# Mutating an antibody Fv against a Nostocales carrier domain-containing protein

The antibody covers a largely helical surface on its target, a carrier domain-containing protein from Nostocales. Acidic side chains and lysines lie side by side there, along with aromatic residues from a helix near the start of the sequence.

Target sequence: MSKIAFFTTYIQDEISKAIGINASELDVEMSLNYLGLDSLIAVKLRNKFRKDLELDIPAVKFLEDTNVANLAILVNDLSENADSKIKNDDEWLEGEL

Starting heavy and light variable domains: VH: QVQLQESGPGLVKPSETLSLTCTVSGFSISGELWHWVRQAPGKGLEWLGVIKTSGIIFYNTPFTSRLTISVDTSKNQFSLKLSSVTAADTAVYYCARGPLILPDHWGQGTLVTVSS VL: EIVLTQSPDFQSVTPKEKVTITCRASQSVSSSLHWYQQKPDQSPKLLIKHASTLESGIPSRFSGSGSGTDFTLTINSLEAEDAATYYCQQGRSMPLTFGQGTKLEIK

Computed backbone of the complex, before any changes:
């Protein structure tokens, strides 16, 4: 299994659990906007990723117009730059509630 | 305090299957990441793979055809099976907890010898 | 896979000396380089994560530095209890890999 495939499955599993559906019901290319994620779920996902992966992903990234597959690419890129966060002053400011 | 303990047969015959169990106490294995690592006598450490409790697994490439890692949440255990073993599989086997890229809490290890 | 090469393989050391161990990666691991201590007949113990972050409960005489391909573990004033084998480990790329180890013995 590739690292991206692992992250895709991991993210699919965590989002599905957070919203109470089976992972098989979450198409990895489906826009997360259709799922009704809220800021509390996004913060929980950020904390889980920090614990499991040692990655700091702004909670707002789960609330943007994105999908599991694109998040897996982002997570993989961040993991390969271990001292990197998603670095953009606008991105850091947008995710804080 | 989390404690990890490896258990299983210390002697396995060539071509048979090595089977180990890691028992976790003081902590639930649910929602965590669990690793297997081995160390041949007098040698360095070799990472074998990681499992998330839901069954999501990453195996080290040389082992993908021979290695199975599994979880039994009802027993708070996770397990390793390595098929078709040879003398090269003789090692101390460690289970560990930790982030995907960083096994940070290790069991005490158990020696498995592959010998006729 | 990323190969980590440690130097030296073995060093005989005197208490209170400064000890330096190096780890070189075959390709950049950025700061995803971690250090473990393994005393005889014990499991590995995490010392330093992400090149330079000291793990909770580890004495301040241990420090780490480096980025990219070249990393250093330093023991600033060696104590007798530091006699052990030290391993570096990278987490940049799967599979996780370890260096071959550096054994420190007390003279």
């Amino acid at each position: 299994m590739s690292k991206i495939a692992f992250f895709t499955t991991y993210i699919q599993d965590e989002i599905s659990k957070a919203i109470g559906i089976n992972a098989s019901e979450l198409d990895v290319e489906m826009s997360l906007n259709y799922l009704g994620l809220d800021s509390l779920i996004a913060v929980k996902l950020r904390n889980k990723f920090r614990k499991d992966l040692e990655l700091d992903i702004p909670a707002v990234k789960f609330l943007e117009d994105t999908n599991v597959a694109n998040l897996a690419i982002l997570v993989n890129d961040l993991s390969e730059n271990a001292d990197s966060k998603i670095k953009n002053d606008d991105e850091w400011l947008e995710g804080e509630l | 305090q989390v404690q990890l303990q490896e258990s299983g047969p210390g002697l396995v015959k060539p071509s048979e299957t090595l089977s180990l169990t890691c028992t976790v106490s003081g902590f639930s294995i649910s929602g965590e990441l669990w690793h297997w690592v081995r160390q041949a006598p007098g040698k360095g450490l070799e990472w074998l793979g990681v499992i998330k409790t839901s069954g999501i697994i990453f195996y080290n490439t040389p082992f993908t055809s021979r290695l199975t890692i599994s979880v039994d949440t009802s027993k708070n255990q996770f397990s390793l099976k390595l098929s078709s073993v040879t003398a090269a599989d003789t090692a101390v086997y460690y289970c560990a907890r930790g982030p995907l890229i960083l096994p940070d809490h290790w069991g005490q290890g158990t020696l498995v010898t592959v010998s006729s | 896979e990323i190969v980590l090469t440690q130097s030296p393989d073995f060093q005989s050391v005197t208490p209170k000396e400064k000890v330096t161990i190096t780890c070189r990666a075959s390709q950049s691991v950025s700061s995803s380089l971690h250090w473990y201590q393994q005393k005889p007949d014990q499991s590995p113990k995490l010392l330093i994560k992400h090149a330079s972050t000291l793990e909770s409960g580890i004495p301040s005489r241990f420090s780490g530095s480096g980025s990219g391909t070249d990393f250093t573990l330093t023991i600033n004033s060696l104590e007798a209890e530091d006699a052990a084998t030290y391993y570096c480990q990278q987490g940049r790329s799967m599979p996780l890999t370890f260096g071959q180890g550096t054994k420190l013995e007390i003279k």

All structures and binding effects described here are computed, and none has been measured. Residues are numbered sequentially along each chain, without an antibody numbering scheme. Each candidate is made from the best design so far and compared with it.

## Heavy Pro99Gln and light Ser30His

The first candidate combines heavy Pro99Gln with light Ser30His, and it ranks far worse than the starting design. Heavy Pro99, in the CDR-H3 loop, originally rests against target Glu54, while light Ser30 in CDR-L1 hydrogen-bonds to target Asp83.

The candidate has no reliable predicted pose, so its contacts are unknown. Losing proline could loosen the loop, and histidine might fit poorly in place of serine, but the two effects cannot be separated.

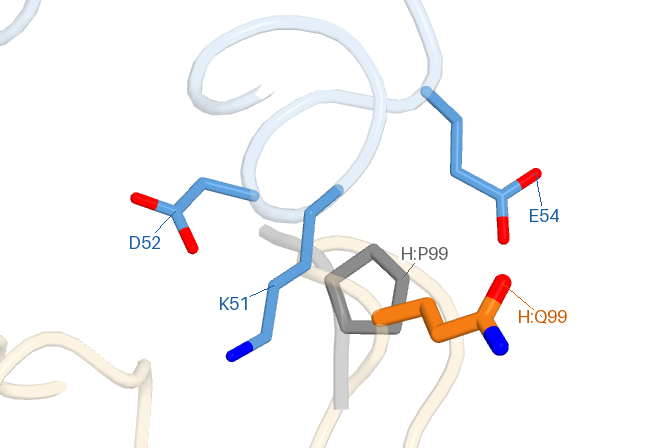
Heavy Pro99Gln is overlaid on the earlier pose, with the old side chain in gray, the new one in orange and target Lys51, Asp52 and Glu54 in blue. Here and below, any dashes link polar atoms that lie close in one sampled model; the description keeps to bonds found in a majority of the models.

## Heavy Leu33Phe and light Arg92Gly

With heavy Leu33Phe and light Arg92Gly together, computed binding goes down. In the starting design, heavy Leu33 in CDR-H1 lies against target Asp52. Light Arg92 in CDR-L3 leans on target Glu80 and hydrogen-bonds to that residue's backbone, while its own backbone bonds to target Lys3.

Glycine removes the side chain that reaches target Glu80, and phenylalanine may crowd target Asp52. Either could matter, and the modelled complex is too uncertain to tell.

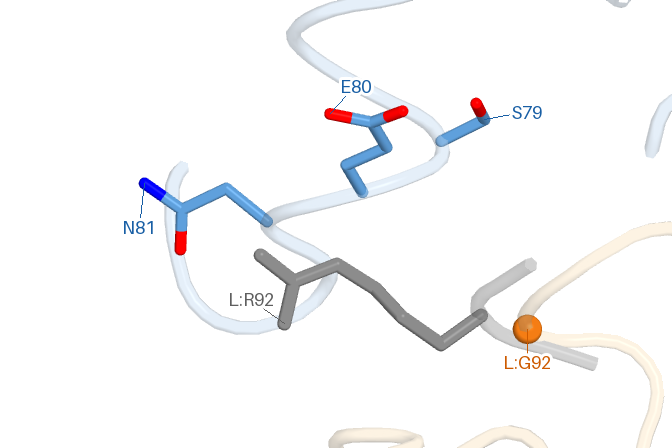
Light Arg92Gly is shown beside target Ser79, Glu80 and Asn81.

## Light Arg92Tyr

Light Arg92Tyr alone gives a candidate that is expected to be a weaker binder. Tyrosine keeps a large side chain but gives up the flexibility and positive charge of arginine beside target Glu80. It may be unable to replace arginine's contacts in these surroundings, although there is no dependable pose to check.

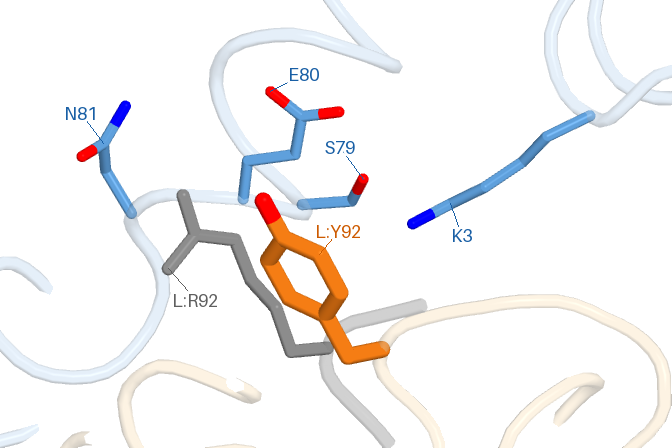
Light Arg92Tyr appears with target Lys3, Ser79, Glu80 and Asn81.

## Heavy Lys52Asp

Heavy Lys52Asp sends computed binding sharply down. The lysine, in CDR-H2, lies against target Tyr10 and Glu14 and forms salt bridges with target Asp13 and Glu14, despite the like charge of target Lys17 nearby.

The candidate cannot be placed with confidence. A likely cause of the drop is that aspartate puts a shorter, negative side chain beside acidic residues, turning attraction into repulsion.

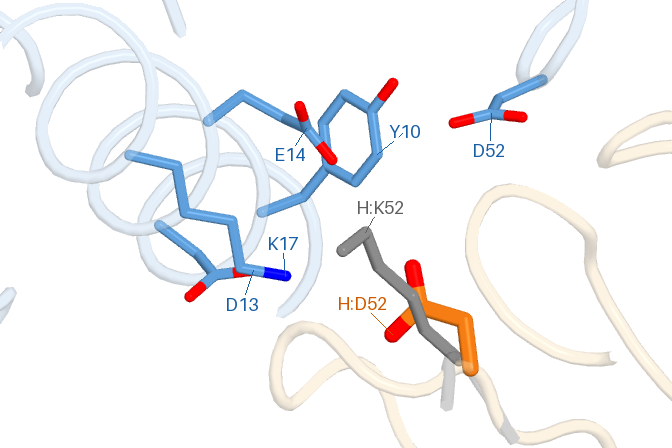
Heavy Lys52Asp is laid onto the earlier pose among target Tyr10, Asp13, Glu14, Lys17 and Asp52.

## Heavy Gly31Trp and heavy Phe58Pro

Pairing heavy Gly31Trp with heavy Phe58Pro yields a candidate that ranks worse. The backbone of heavy Gly31 in CDR-H1 originally hydrogen-bonds to target Lys48, and heavy Phe58 in CDR-H2 covers target Ser2, Lys3 and Phe6.

Proline removes that aromatic ring and restricts the backbone, while tryptophan adds bulk where there was no side chain. No trustworthy pose emerges, and neither mutation can be singled out.

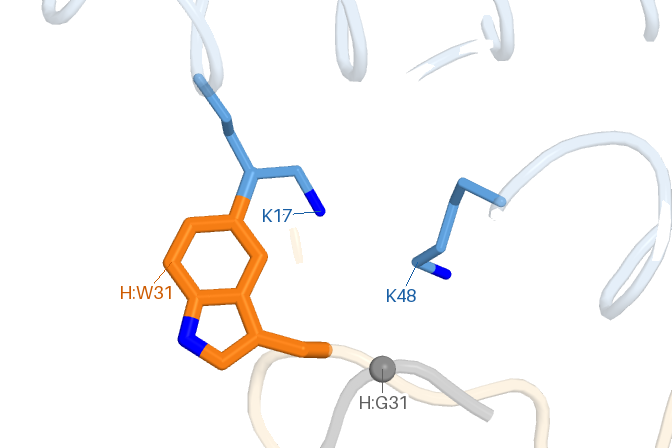
Heavy Gly31Trp is drawn with target Lys17 and Lys48.

## Heavy Gly31Ile

The candidate carrying only heavy Gly31Ile is expected to be a much weaker binder. Its pose is uncertain, so the fate of the backbone bond to target Lys48 is unknown.

Glycine allows backbone shapes that a branched residue such as isoleucine resists, which may matter in this loop. Size alone is a poor explanation, since the candidate with the larger tryptophan loses less. The starting design remains the best design so far.

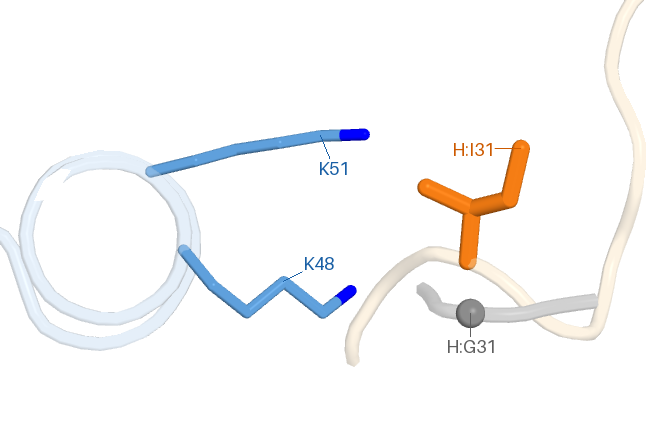
Heavy Gly31Ile is superimposed on the earlier pose near target Lys48 and Lys51.

## Light Ser32Trp and light Arg92Tyr

When light Ser32Trp accompanies light Arg92Tyr, computed binding goes up. Light Ser32 in CDR-L1 only grazes target Ala82, whereas tryptophan lies against target Leu55, Ser79 and Lys85 and hydrogen-bonds to the Ser79 backbone. Light Tyr92 contacts target Lys3 and Glu80, with a hydrogen bond to the latter.

The pose also shifts. The backbone bond of heavy Gly31 moves from target Lys48 to Lys51. Heavy Lys52 gives up its contact with target Tyr10 and its salt bridge to target Asp13, settling against target Asp52 and near the like charge of target Lys48.

Because light Arg92Tyr alone ranks worse, the tryptophan makes the difference, probably because its broad ring reaches surface that serine cannot. Whether it needs the tyrosine is untested. Both mutations are carried forward.

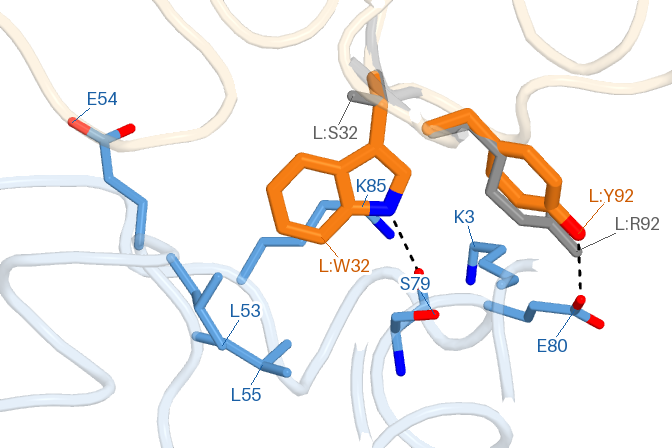
Light Ser32Trp and Arg92Tyr are shown, with the old binder laid onto the new pose, among target Lys3, Leu53, Glu54, Leu55, Ser79, Glu80 and Lys85.

## Heavy Ile56Asn

Heavy Ile56Asn ranks far worse than the best design so far. In the shifted pose, this CDR-H2 isoleucine sits against target Tyr10 and Asp13. Asparagine is similar in size but polar, so it is probably a poorer partner for the tyrosine ring. That remains an inference, as the candidate has no reliable pose.

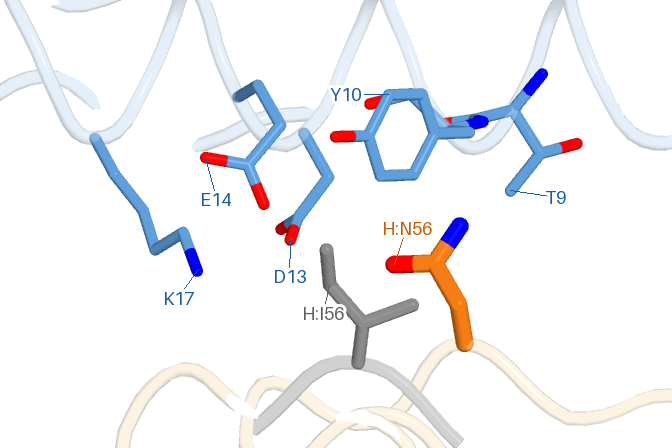
Heavy Ile56Asn is seen alongside target Thr9, Tyr10, Asp13, Glu14 and Lys17.

## Light Glu55Leu

With light Glu55Leu, the antibody is expected to be a stronger binder. The glutamate, in CDR-L2, has no consistent contact with the target, and leucine merely brushes target Asp89.

Such a faint contact does not explain the gain. One possibility is that removing a negative charge eases repulsion from the acidic stretch around target Asp89. The leucine is kept.

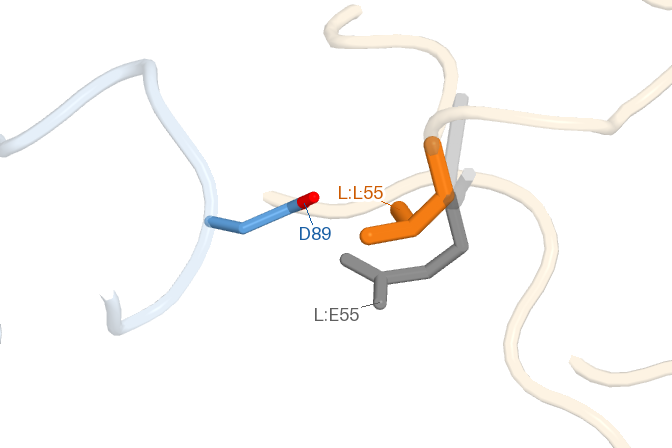
Light Glu55Leu is pictured with target Asp89.

## Heavy Glu32Tyr

Computed binding goes down steeply with heavy Glu32Tyr. The glutamate, in CDR-H1, forms a salt bridge with target Lys51. Tyrosine still touches that lysine but offers no opposite charge. This suggests that the position's value lies in charge pairing, which a larger neutral surface does not replace.

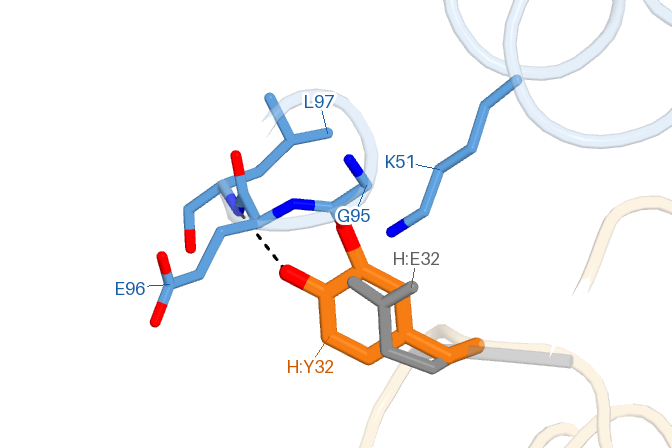
Heavy Glu32Tyr is displayed with target Lys51, Gly95, Glu96 and Leu97.

## Heavy Lys52Ile

The heavy Lys52Ile candidate ranks far worse. In the best design so far, the lysine forms salt bridges with target Glu14 and Asp52. Isoleucine loses these and rests on target Tyr10 instead.

As the pose moves, heavy Ser54 gains a hydrogen bond to target Asp13 and light Trp32 reaches target Glu54. Meanwhile, heavy Leu100 leaves target Tyr10 and light Met94 leaves target Phe6. Since both an acidic and a hydrophobic replacement fare badly, heavy position 52 appears to need its positive charge.

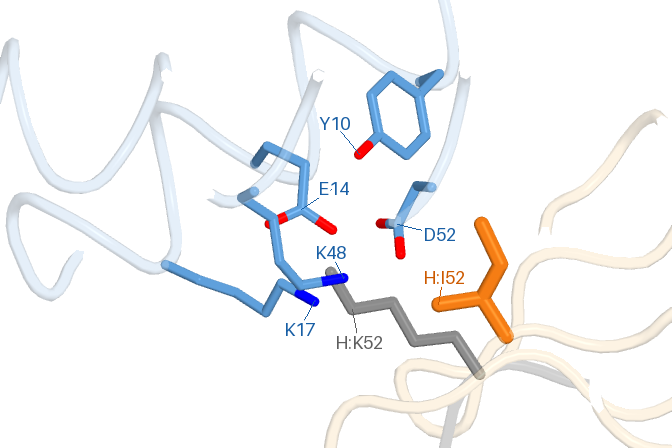
Heavy Lys52Ile is shown among target Tyr10, Glu14, Lys17, Lys48 and Asp52.

## Light Tyr92Ile

Light Tyr92Ile is expected to make a far weaker binder. Isoleucine still touches target Lys3, but the backbone bond to that residue disappears, as do the packing and hydrogen bonding with target Glu80. Light Ser93 also loses contact with target Lys3.

Light Ser30 now meets target Glu80 and bonds to its backbone, evidently without making up the loss. Light position 92 seems to favor a long side chain with a polar tip, which arginine and tyrosine both supply.

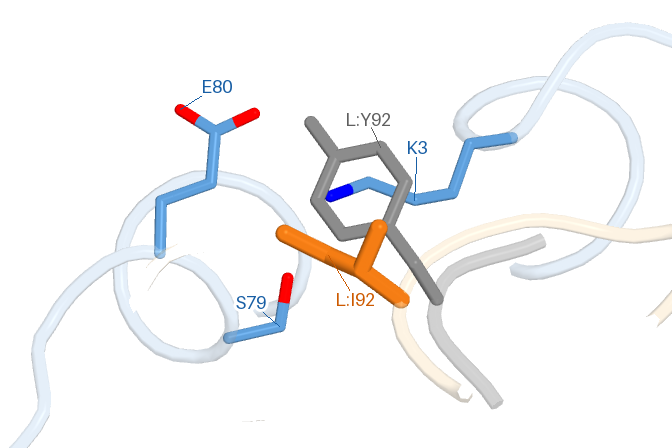
Light Tyr92Ile appears beside target Lys3, Ser79 and Glu80.

## Heavy Phe58Tyr

With heavy Phe58Tyr, computed binding goes down. Both rings lie against target Met1 and Phe6, so the contacts do not account for the difference. The added hydroxyl may be costly to shield from water in this nonpolar spot. Phenylalanine stays.

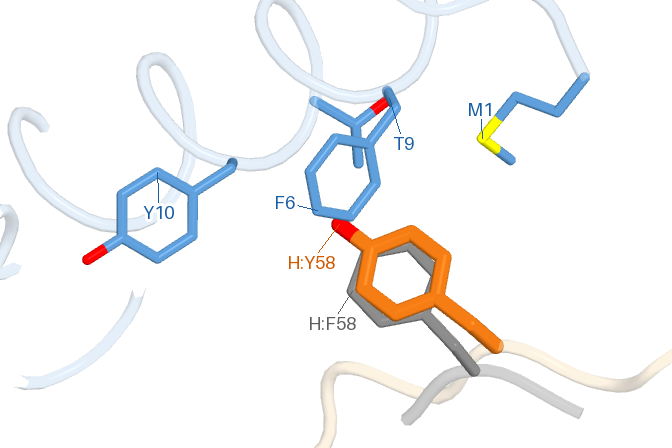
Heavy Phe58Tyr is drawn near target Met1, Phe6, Thr9 and Tyr10.

## Heavy Leu33Ser

Heavy Leu33Ser ranks better than the best design so far. Leucine presses against target Asp52, while serine hardly reaches it. Elsewhere, heavy Pro99 gains contact with target Asp52 and light Trp32 with target Glu54, although heavy Ser54 loses a hydrogen bond to target Lys17.

A small polar residue may suit the charged aspartate better and leave room for neighboring loops to settle. The serine is carried forward.

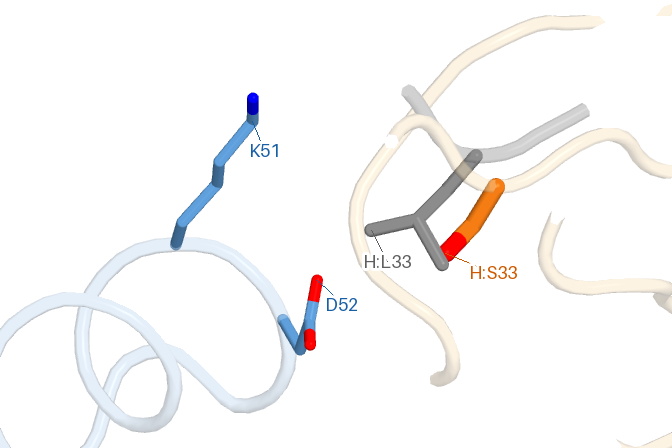
Heavy Leu33Ser is pictured next to target Lys51 and Asp52.

## Heavy Ser54Glu

Introducing heavy Ser54Glu makes computed binding go up. The serine, in CDR-H2, has only a glancing contact with target Lys17, whereas the glutamate hydrogen-bonds to that lysine through its own backbone.

The negative side chain might add some attraction to the lysine, but no salt bridge is modelled. This mutation joins the best design so far.

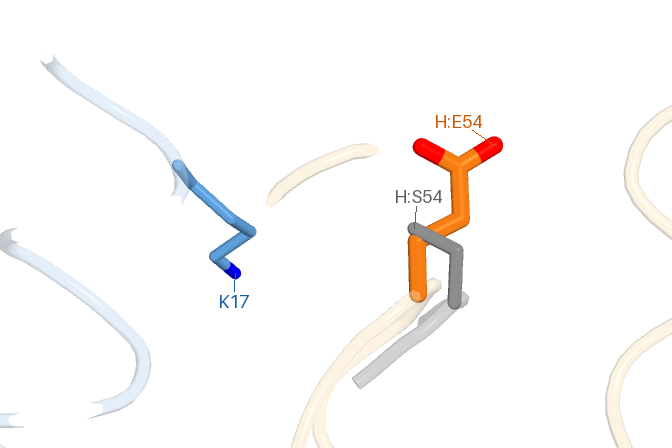
Heavy Ser54Glu is shown with target Lys17.

## Heavy Pro99Asp

The candidate with heavy Pro99Asp is expected to be a much weaker binder. Proline now rests against target Asp52 and Glu54, and replacing it leaves no dependable pose.

Aspartate would bring a negative charge close to these acidic residues. However, the earlier candidate containing neutral glutamine here also ranks far worse, albeit with a second mutation, so the loss of proline's shape may contribute too.

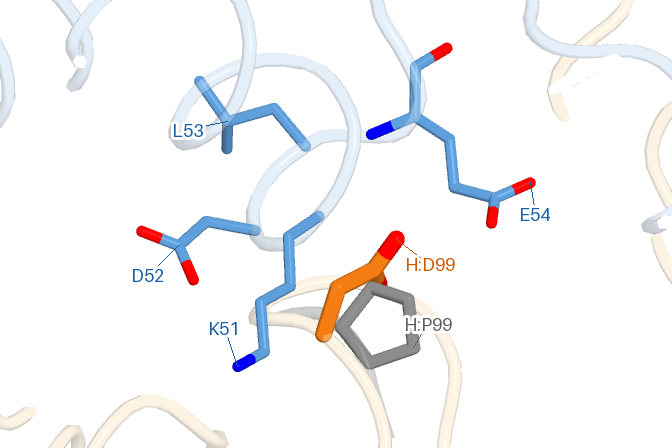
Heavy Pro99Asp is overlaid on the earlier pose beside target Lys51, Asp52, Leu53 and Glu54.

## Light Leu55Gln

Light Leu55Gln leaves computed binding about the same. Leucine skims target Asn88 in the best design so far, and glutamine makes a similarly faint contact with target Asp89.

That a nonpolar and a polar neutral residue fare alike supports the idea that the earlier gain comes from removing glutamate's charge. Leucine is retained.

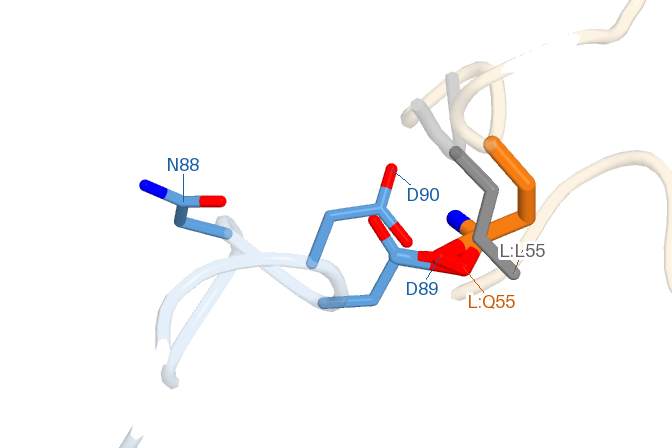
Light Leu55Gln is seen with target Asn88, Asp89 and Asp90.

## The resulting design

The best design overall carries heavy Leu33Ser and Ser54Glu together with light Ser32Trp, Glu55Leu and Arg92Tyr. It ranks far better than the starting design, and its interface is predicted with confidence.

Final sequences: VH: QVQLQESGPGLVKPSETLSLTCTVSGFSISGESWHWVRQAPGKGLEWLGVIKTEGIIFYNTPFTSRLTISVDTSKNQFSLKLSSVTAADTAVYYCARGPLILPDHWGQGTLVTVSS VL: EIVLTQSPDFQSVTPKEKVTITCRASQSVSSWLHWYQQKPDQSPKLLIKHASTLLSGIPSRFSGSGSGTDFTLTINSLEAEDAATYYCQQGYSMPLTFGQGTKLEIK

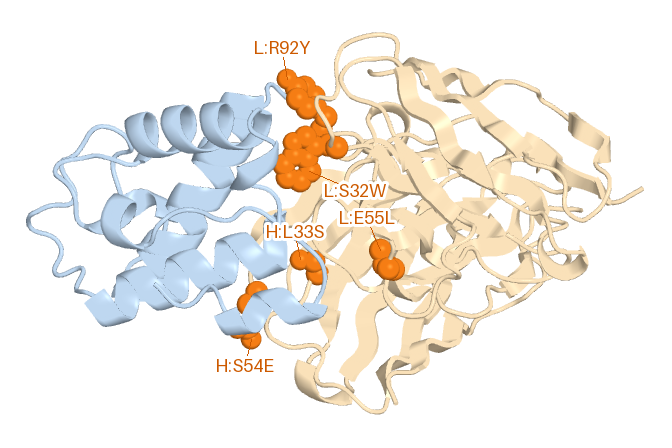
The whole final complex is shown with the target in pale blue, the binder in pale orange and the side chains that differ from the start as orange spheres.

## What this target wants from a binder

On the heavy chain, the predictions favor matched charges: glutamate at position 32 for target Lys51, and lysine at 52 for target Glu14 and Asp52. They also favor nonpolar packing, with heavy Ile56 on target Tyr10, heavy Phe58 on target Met1 and Phe6, and heavy Pro99 against target Asp52 and Glu54. Heavy Leu100 and Ile101 cover target Leu53, though neither is varied. Around these, the preferred heavy residues are glycine at 31, a small serine at 33 and glutamate at 54.

On the light chain, the predictions favor an aromatic pair that can also hydrogen-bond. Light Trp32 spans target Glu54, Leu55, Ser79 and Lys85, and in its company light Tyr92 links target Lys3 and Glu80. A neutral residue suits light position 55.

The changes predicted to weaken binding, and so to avoid, include removing the charge at heavy 32 or 52, adding polarity at heavy 56 or 58, and placing aspartate at heavy 99. Isoleucine is likewise disfavored at heavy 31 and light 92, as is tyrosine at light 92 without tryptophan at light 32.